A phenylalanine stood out at this site, an aromatic ring on a helical surface otherwise crowded with charged side chains. The target was an aspartyl-tRNA amidotransferase from a Chloroflexota bacterium, possibly just one domain of it, and the binder was a 72-residue minibinder. All structures and binding effects here were computed, not measured.

Target sequence: MTNKTSLLSSLRDDMKTAWKAGDNGKRDTLRLVIASVENARIASKADELDDQEVLRVIQKEAKQRKESISEFTKGNRQDLVEKEQAELDVISLYLPEEMSDETLEAIIKNVIDETKVTSINDIGVVMKTLMPRLEGMADGKKANAIVRNILS

Starting binder: SLRDEARELIEDFERSAPELEKFAADGRAYLESGDDSEEARGVIKARGVDAKRLAGNLGVLTRKFIEVVESQ

In silico complex, binder last:
């Protein structure tokens, strides 16, 4: 069992380590994330955010970078894509590991068996049962595509 | 120490200011270009989102700096 260190403490410690190592890109990225956590704490009027709340902030930070990468790619701004991707790479270190396609497909097949759904017309029943089980560890759009493929 | 923390906050501010200047330059170039394409709008919107995030972070930095000054 690893010692429980708060997620915010890990961010702060890693920022300090990056600063000492001269890794300004990582330091700057972590400072932005930590500031976003502090802003969320202030907005919620909380004394502290728990790890779940901090994780939600980090997920939002990652999502924003993915959206920017998409826009910068469409606008042929590879310089900005590279900057955003470098930040996203750092932020992703603090996110739960994404579920493998094999694991996701296995869960989907179990849900389809449980619901007894055999027709794509009833895909909503499958998704209603499936999404809570994924616990945010898999892309809902990807999951939907796999379900459609199985039911087709 | 509080003085060391304040120094770090100023350094973070100094590293952030050039990024806001880059946004302003990009925004001006967008306005002067007359390019109303979806691609150009998408880029400048994404730059704006980055700038908004950075401005929020500067708010945190200045608030903490004020707290250090008030503790003296």
């Amino acid at each position: 069992m690893t010692n429980k260190t708060s997620l915010l403490s890990s961010l702060r410690d890693d920022m300090k380590t990056a600063w000492k190592a001269g890794d300004n890109g990582k330091r700057d990225t972590l400072r932005l994330v930590i500031a976003s956590v502090e802003n969320a704490r202030i907005a919620s009027k909380a004394d502290e955010l728990d790890d779940q709340e901090v994780l939600r902030v980090i997920q939002k930070e990652a999502k924003q970078r993915k959206e920017s990468i998409s826009e910068f790619t469409k606008g042929n701004r590879q310089d900005l894509v590279e900057k955003e991707q470098a930040e996203l790479d750092v932020i992703s270190l603090y996110l739960p590991e994404e579920m493998s396609d094999e694991t996701l497909e296995a869960i989907i097949k179990n849900v389809i068996d449980e619901t007894k759904v055999t027709s794509i017309n009833d895909i909503g029943v499958v998704m209603k049962t499936l999404m809570p089980r994924l616990e945010g560890m898999a892309d809902g759009k990807k999951a939907n595509a796999i379900v459609r493929n199985i039911l087709s | 120490s509080l003085r060391d923390e304040a120094r770090e906050l100023i350094e973070d501010f100094e590293r952030s200011a050039p990024e806001l200047e880059k946004f302003a330059a990009d925004g001006r170039a967008y306005l002067e270009s007359g390019d109303d394409s979806e691609e150009a709008r998408g880029v400048i919107k994404a730059r704006g989102v980055d700038a908004k995030r950075l401005a929020g972070n500067l708010g945190v930095l200045t608030r903490k700096f004020i707290e250090v000054v008030e503790s003296q």

That phenylalanine was the target's F72, and in the starting model V43, A46 and R47 from the binder's second helix gathered around it. Farther along that helix, N57 and V60 lay against the target helix bearing L32, A35 and E38. The binder's first helix added salt bridges, from D12 to the target's R27 and R31 and from R15 to its D28. Each design made one mutation in the running best, initially this starting binder.

The first design was R63->S, and it left the predicted interaction with the target about where it was. The arginine, late in the second helix, had formed a salt bridge with the target's E38, whereas serine held no lasting contact. Hydrogen bonds appeared elsewhere, from the binder's D50, R53 and N57 to the target's S68, Q64 and S36. Either they compensated or the bridge had been worth little. The starting binder remained the running best.

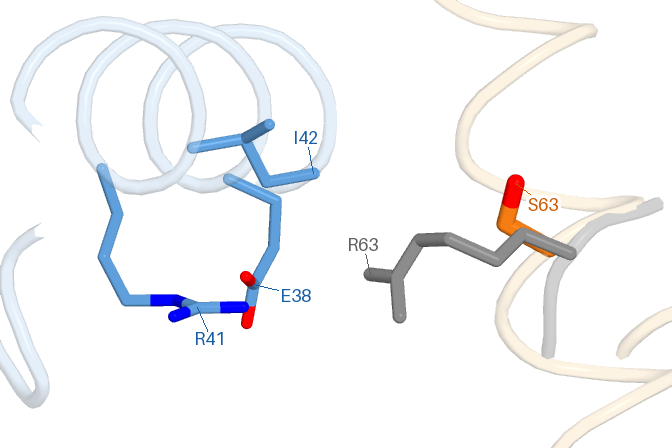
R63->S beside the target's E38, R41 and I42, with the old side chain in gray, the new one in orange and target residues in blue. Each close-up shows one of several predicted models, with close polar atoms joined by dashes; the description keeps to bonds found in a majority of the models.

G42->L gave a large loss in predicted affinity. The glycine, in the second helix, had only grazed the target's E71, and with leucine there the binder could not be placed reliably. A lack of room for the side chain was a plausible cause, but there was no trustworthy structure to confirm it.

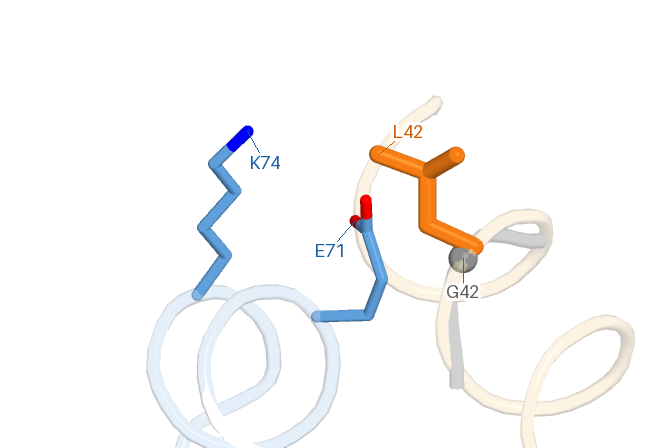
G42->L with the target's E71 and K74.

Next door came V43->Q, and predicted binding went down sharply. Valine had nestled against the target's F72 and R77, while the glutamine design found no convincing binding mode. A longer, polar side chain was probably a poor substitute for a compact hydrophobe beside the ring.

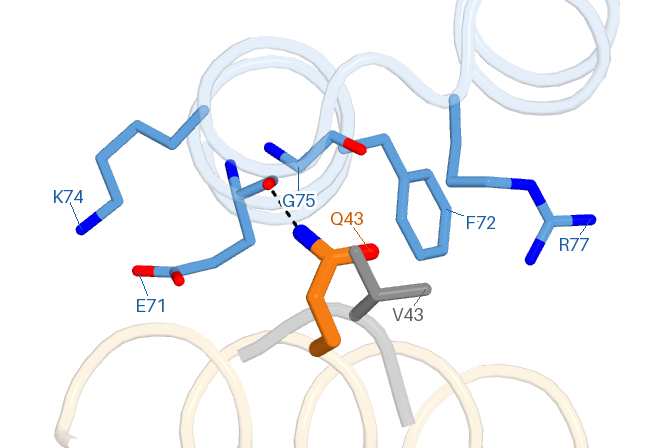
V43->Q near the target's F72, G75 and R77.

The computed effect of V43->Y was also strongly detrimental, again with no dependable complex. Tyrosine might have been expected to suit an aromatic neighbor and an arginine. Taken with glutamine, it suggested that the space by the target's F72 and R77 favored something of valine's size and shape. Valine stayed.

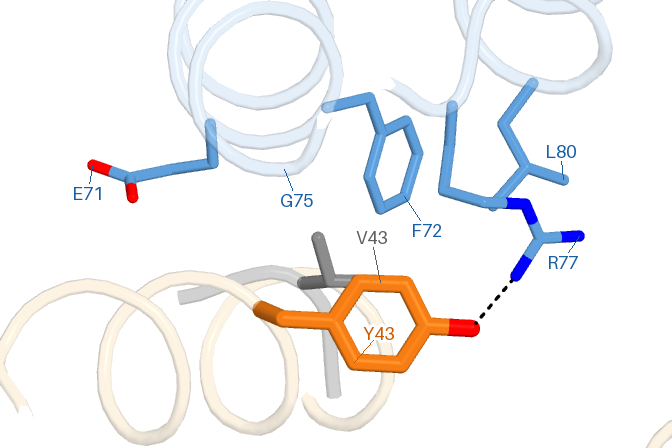
V43->Y among the target's F72, R77 and L80.

With E39->A in place, predicted binding stayed level. The glutamate, near the start of the second helix, had rested against the target's K74 without forming a salt bridge, and alanine merely brushed K74 and G75. This edge contact seemed to contribute little, and the mutation was not kept.

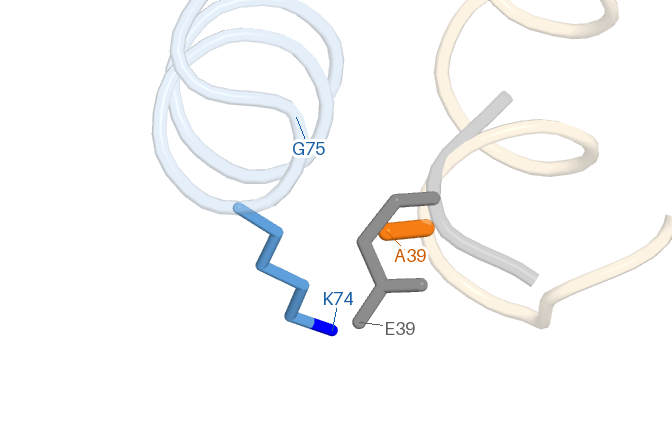
E39->A next to the target's K74 and G75.

The model said D26->Y weakened the interface severely. The aspartate, in the first helix, had been just within reach of the target's R77, and the tyrosine design had no reliable placement. Losing a negative charge near that arginine could have mattered, as could the bulk of the ring.

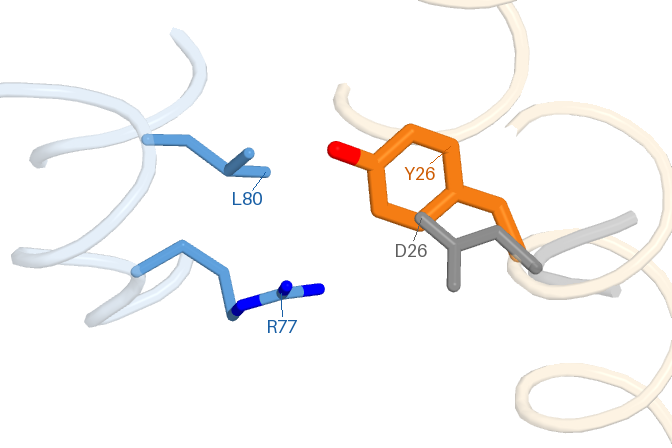
D26->Y laid onto the earlier design's pose, with the target's R77 and L80.

At the same position, D26->E strengthened the predicted interaction and became the running best. Glutamate kept the charge and extended its reach, yet it made no persistent target contact in this model. The new contacts belonged to the binder's R53, which leaned on the target's L32 and hydrogen-bonded to Q64. An acid near the target's R77 made chemical sense, but the local contacts did not explain the gain.

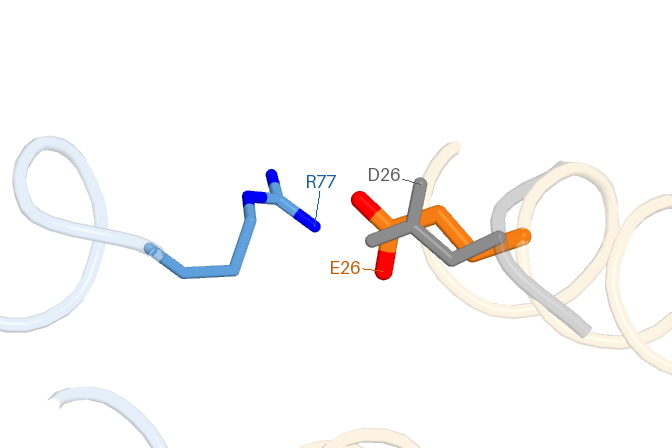
D26->E with the target's R77.

For A46->S, the prediction was a large loss of affinity. Alanine, midway along the second helix, had fitted against the target's S68, E71 and F72. Serine kept S68 and F72 but lost E71, while the binder's V43 picked up the target's G75 and R53 came off L32. I inferred that this snug spot had little use for a hydroxyl, which is costly to strip of water. Serine's weaker preference for helices may also have counted.

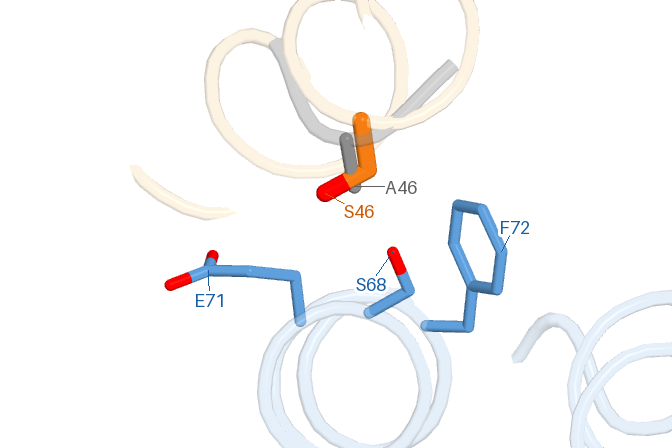
A46->S against the target's S68, E71 and F72.

Under L61->R, modelled binding dropped steeply. Leucine, toward the end of the second helix, had lain against the target's R31, and arginine kept no stable contact. The binder's R53 also lost its salt bridge to the target's E61 and its hydrogen bond to Q64. An arginine side chain offers a greasy stem that leucine can cover, so the mutation probably sacrificed that packing while bringing like charges together.

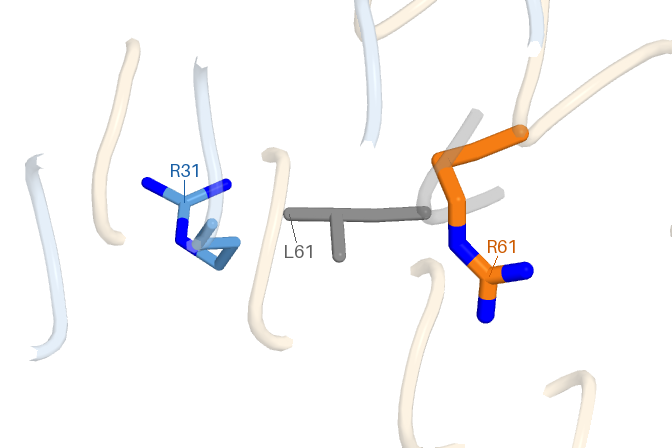
L61->R with the target's R31.

The predicted effect of D50->E was neutral. In the middle of the second helix, the aspartate had sat close to another acid, the target's E84. The longer glutamate reached a salt bridge with the target's K83 but remained near E84, so the attraction may have been offset by repulsion. The running best kept its aspartate.

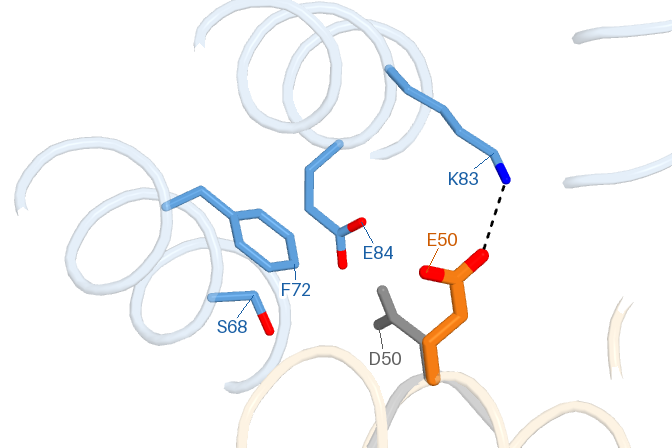
D50->E near the target's F72, K83 and E84.

With V60->H, computed binding held steady. Histidine lay against the target's A35 and E38 just as valine had, although the binder's D12 lost its packing against the target's R31. This part of the second helix seemed open enough to accept a ring, but with no advantage the mutation was set aside.

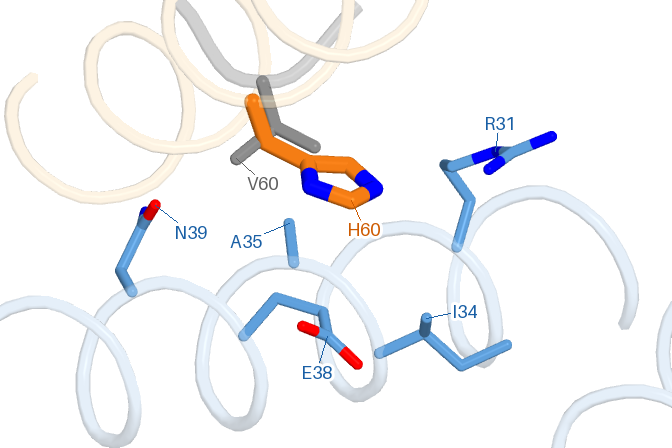
V60->H beside the target's A35, E38 and N39.

G56->Y weakened the modelled interface. The backbone of this second-helix glycine had hydrogen-bonded to the target's N39, which tyrosine only skimmed, and the neighboring N57 slipped off the target's A35. The binder's E8 gained a hydrogen bond to the target's W19, and R63 a salt bridge to E38, but the design still fell short. The ring may have interfered with the close approach of the helices.

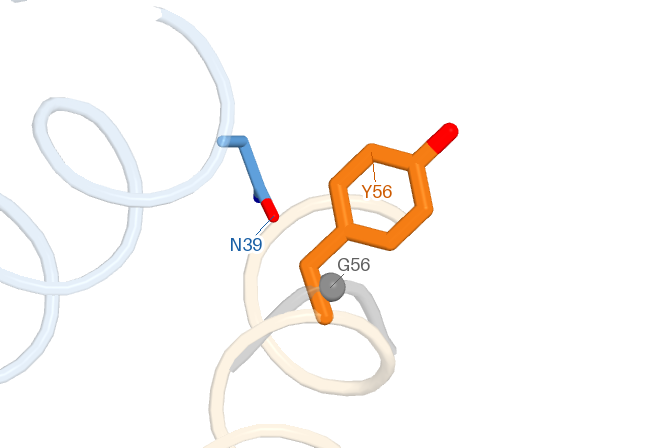
G56->Y with the target's N39.

The next design, G56->N, left the predicted interaction essentially unchanged and was not adopted. Asparagine also gave up the backbone hydrogen bond, making only glancing contact with the target's N39, and the binder's R53 lost its bond to Q64. The backbone bond thus looked dispensable, which made bulk the likelier explanation for the tyrosine result.

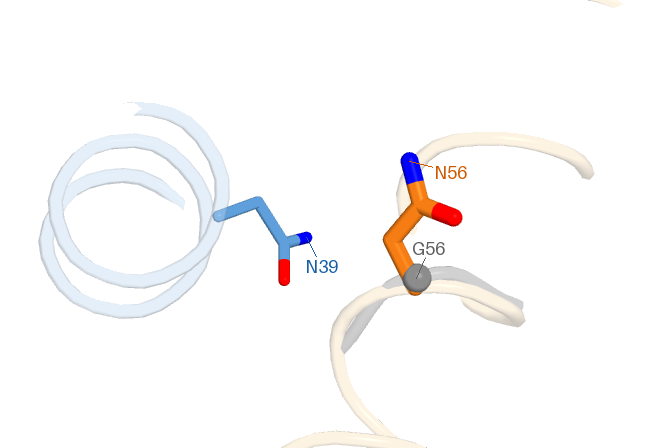
G56->N with the target's N39.

L54->D brought a gain in predicted affinity and joined E26 in the running best. That was surprising, because this second-helix leucine had been in hydrophobic contact with the target's L32, which aspartate hardly reached. The binder's N57 now settled against the target's R31, while D12 lost its packing there and was no longer close to the like-charged D28. A small repositioning, or extra negative charge near the basic R31, might have helped, but the contacts gave no clear answer.

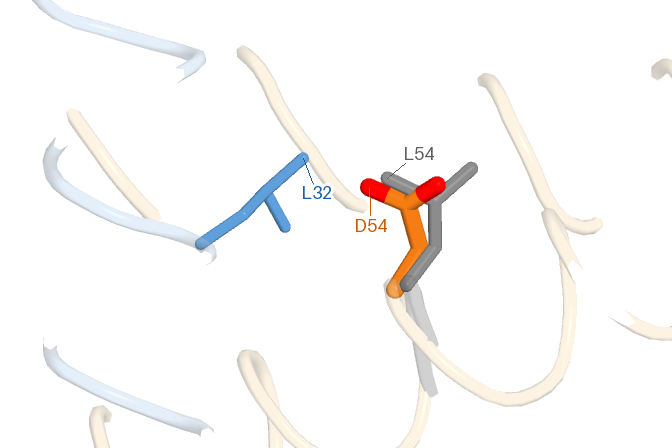
L54->D with the target's L32.

A46->S was then tried on this new background, and predicted binding again went far down. As before, serine retained the target's S68 and F72 and lost E71, and this time the binder's N57 let go of R31. The same local change on both backgrounds strengthened the case that this spot preferred a plain methyl group.

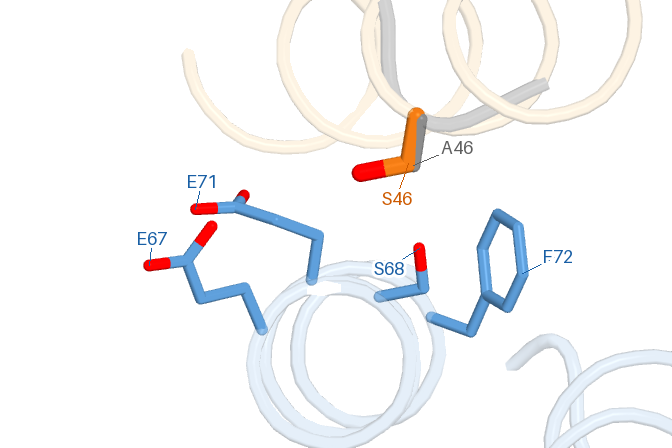
A46->S with the target's E67, S68, E71 and F72.

The effect of E26->Y on computed binding was heavily detrimental. Glutamate had been in marginal contact with the target's R77 in the running best, and tyrosine once more left no credible complex. Both acids had been accommodated here while the aromatic had not, whether because of charge, size or an effect on the binder's own fold.

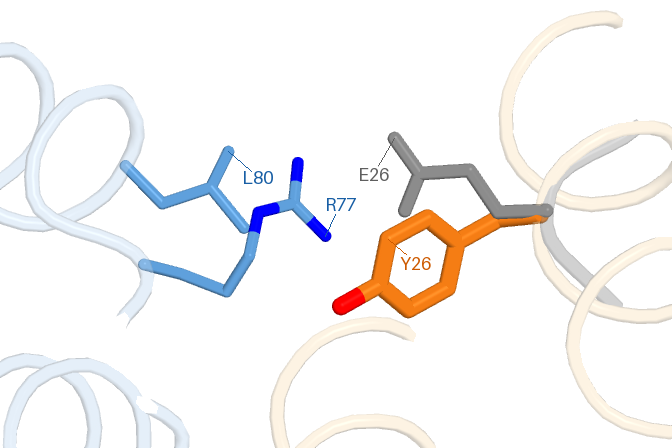
E26->Y laid onto the earlier design's pose, with the target's R77 and L80.

With E39->N in place, predicted binding stayed about the same. Asparagine preserved the contact with the target's K74 and added a hydrogen bond to its backbone. Since glutamate, alanine and asparagine all performed alike, this position appeared permissive, and glutamate was retained.

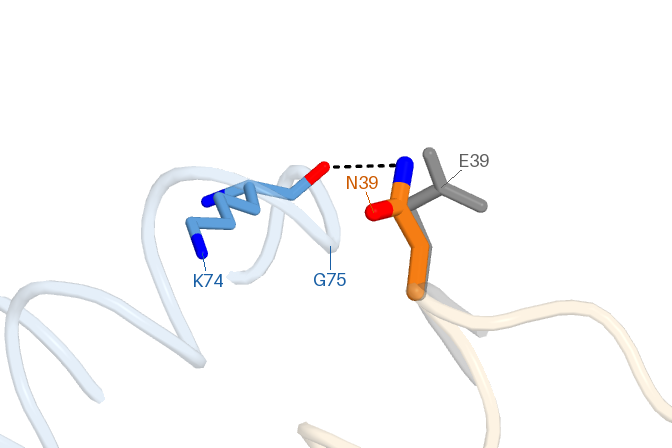
E39->N beside the target's K74 and G75.

The model said R47->L strengthened the interface, and this design became the running best. Arginine, in the second helix, had lain across the target's F72 and L80 without a salt bridge. Leucine covered the same residues, and the only change elsewhere was that the binder's N57 left the target's R31. Leucine probably suited this hydrophobic patch better, supplying the packing without placing a positive charge near the target's R77 and K83.

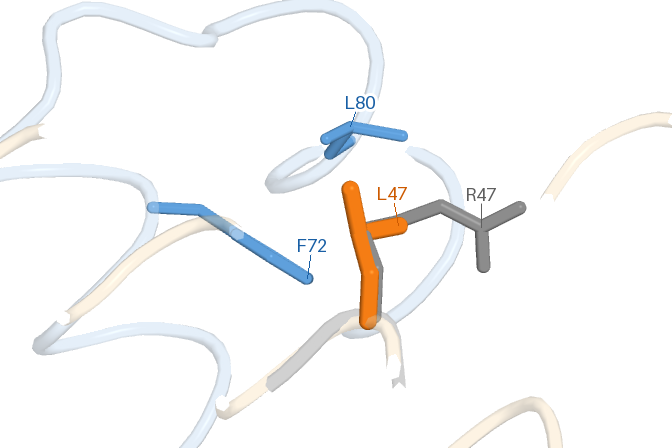
R47->L against the target's F72 and L80.

L61->Q weakened the predicted interaction and was not carried forward. Like arginine earlier, glutamine failed to maintain leucine's contact with the target's R31. The binder's D12 lost its salt bridge to R27, R15 moved off N24 and near the like-charged R31, and V60 shifted from A35 to N39. A new salt bridge from the binder's K45 to the target's E71 did not make up for it. As even a neutral replacement cost something, the hydrophobic side chain itself seemed to matter.

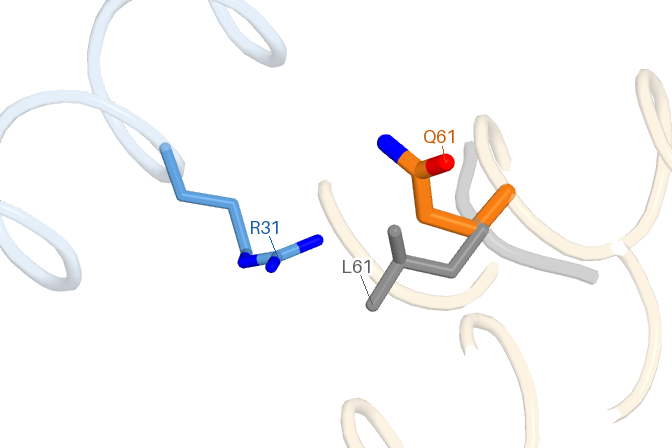
L61->Q with the target's R31.

The best design overall therefore carried D26->E, L54->D and R47->L. Its predicted binding was far better than that of the starting binder, and its interface was modelled with confidence.

Final binder: SLRDEARELIEDFERSAPELEKFAAEGRAYLESGDDSEEARGVIKALGVDAKRDAGNLGVLTRKFIEVVESQ

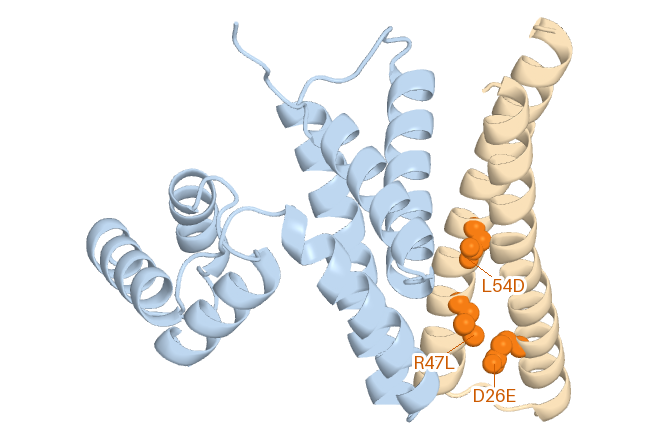
The whole final complex, with the target in pale blue, the binder in pale orange and the side chains that differ from the start as orange spheres.

What the predictions favored above all was a close, nonpolar fit around the target's F72: a compact valine at binder position 43, alanine at 46, and leucine at 47, reaching to L80. They also favored leucine at 61, against the target's R31, and acids at 26 and 54. E26 formed a salt bridge with the target's R77 in the final model, while the benefit of D54 remained unexplained.

Around that core, the final model paired the binder's E11 with the target's R27, D12 with R27 and R31, R15 with D28, E19 with K83 and R53 with E61, and set N57 against L32 and A35. None of those binder positions was mutated, so their individual worth was untested. Positions 39, 50, 60 and 63 tolerated the replacements tried, and an added hydrogen bond or salt bridge did not by itself improve predicted binding. The things to avoid, by these predictions, were larger side chains at 42 and 43, a hydroxyl at 46, tyrosine at 26 or 56, and a polar or positive residue at 61.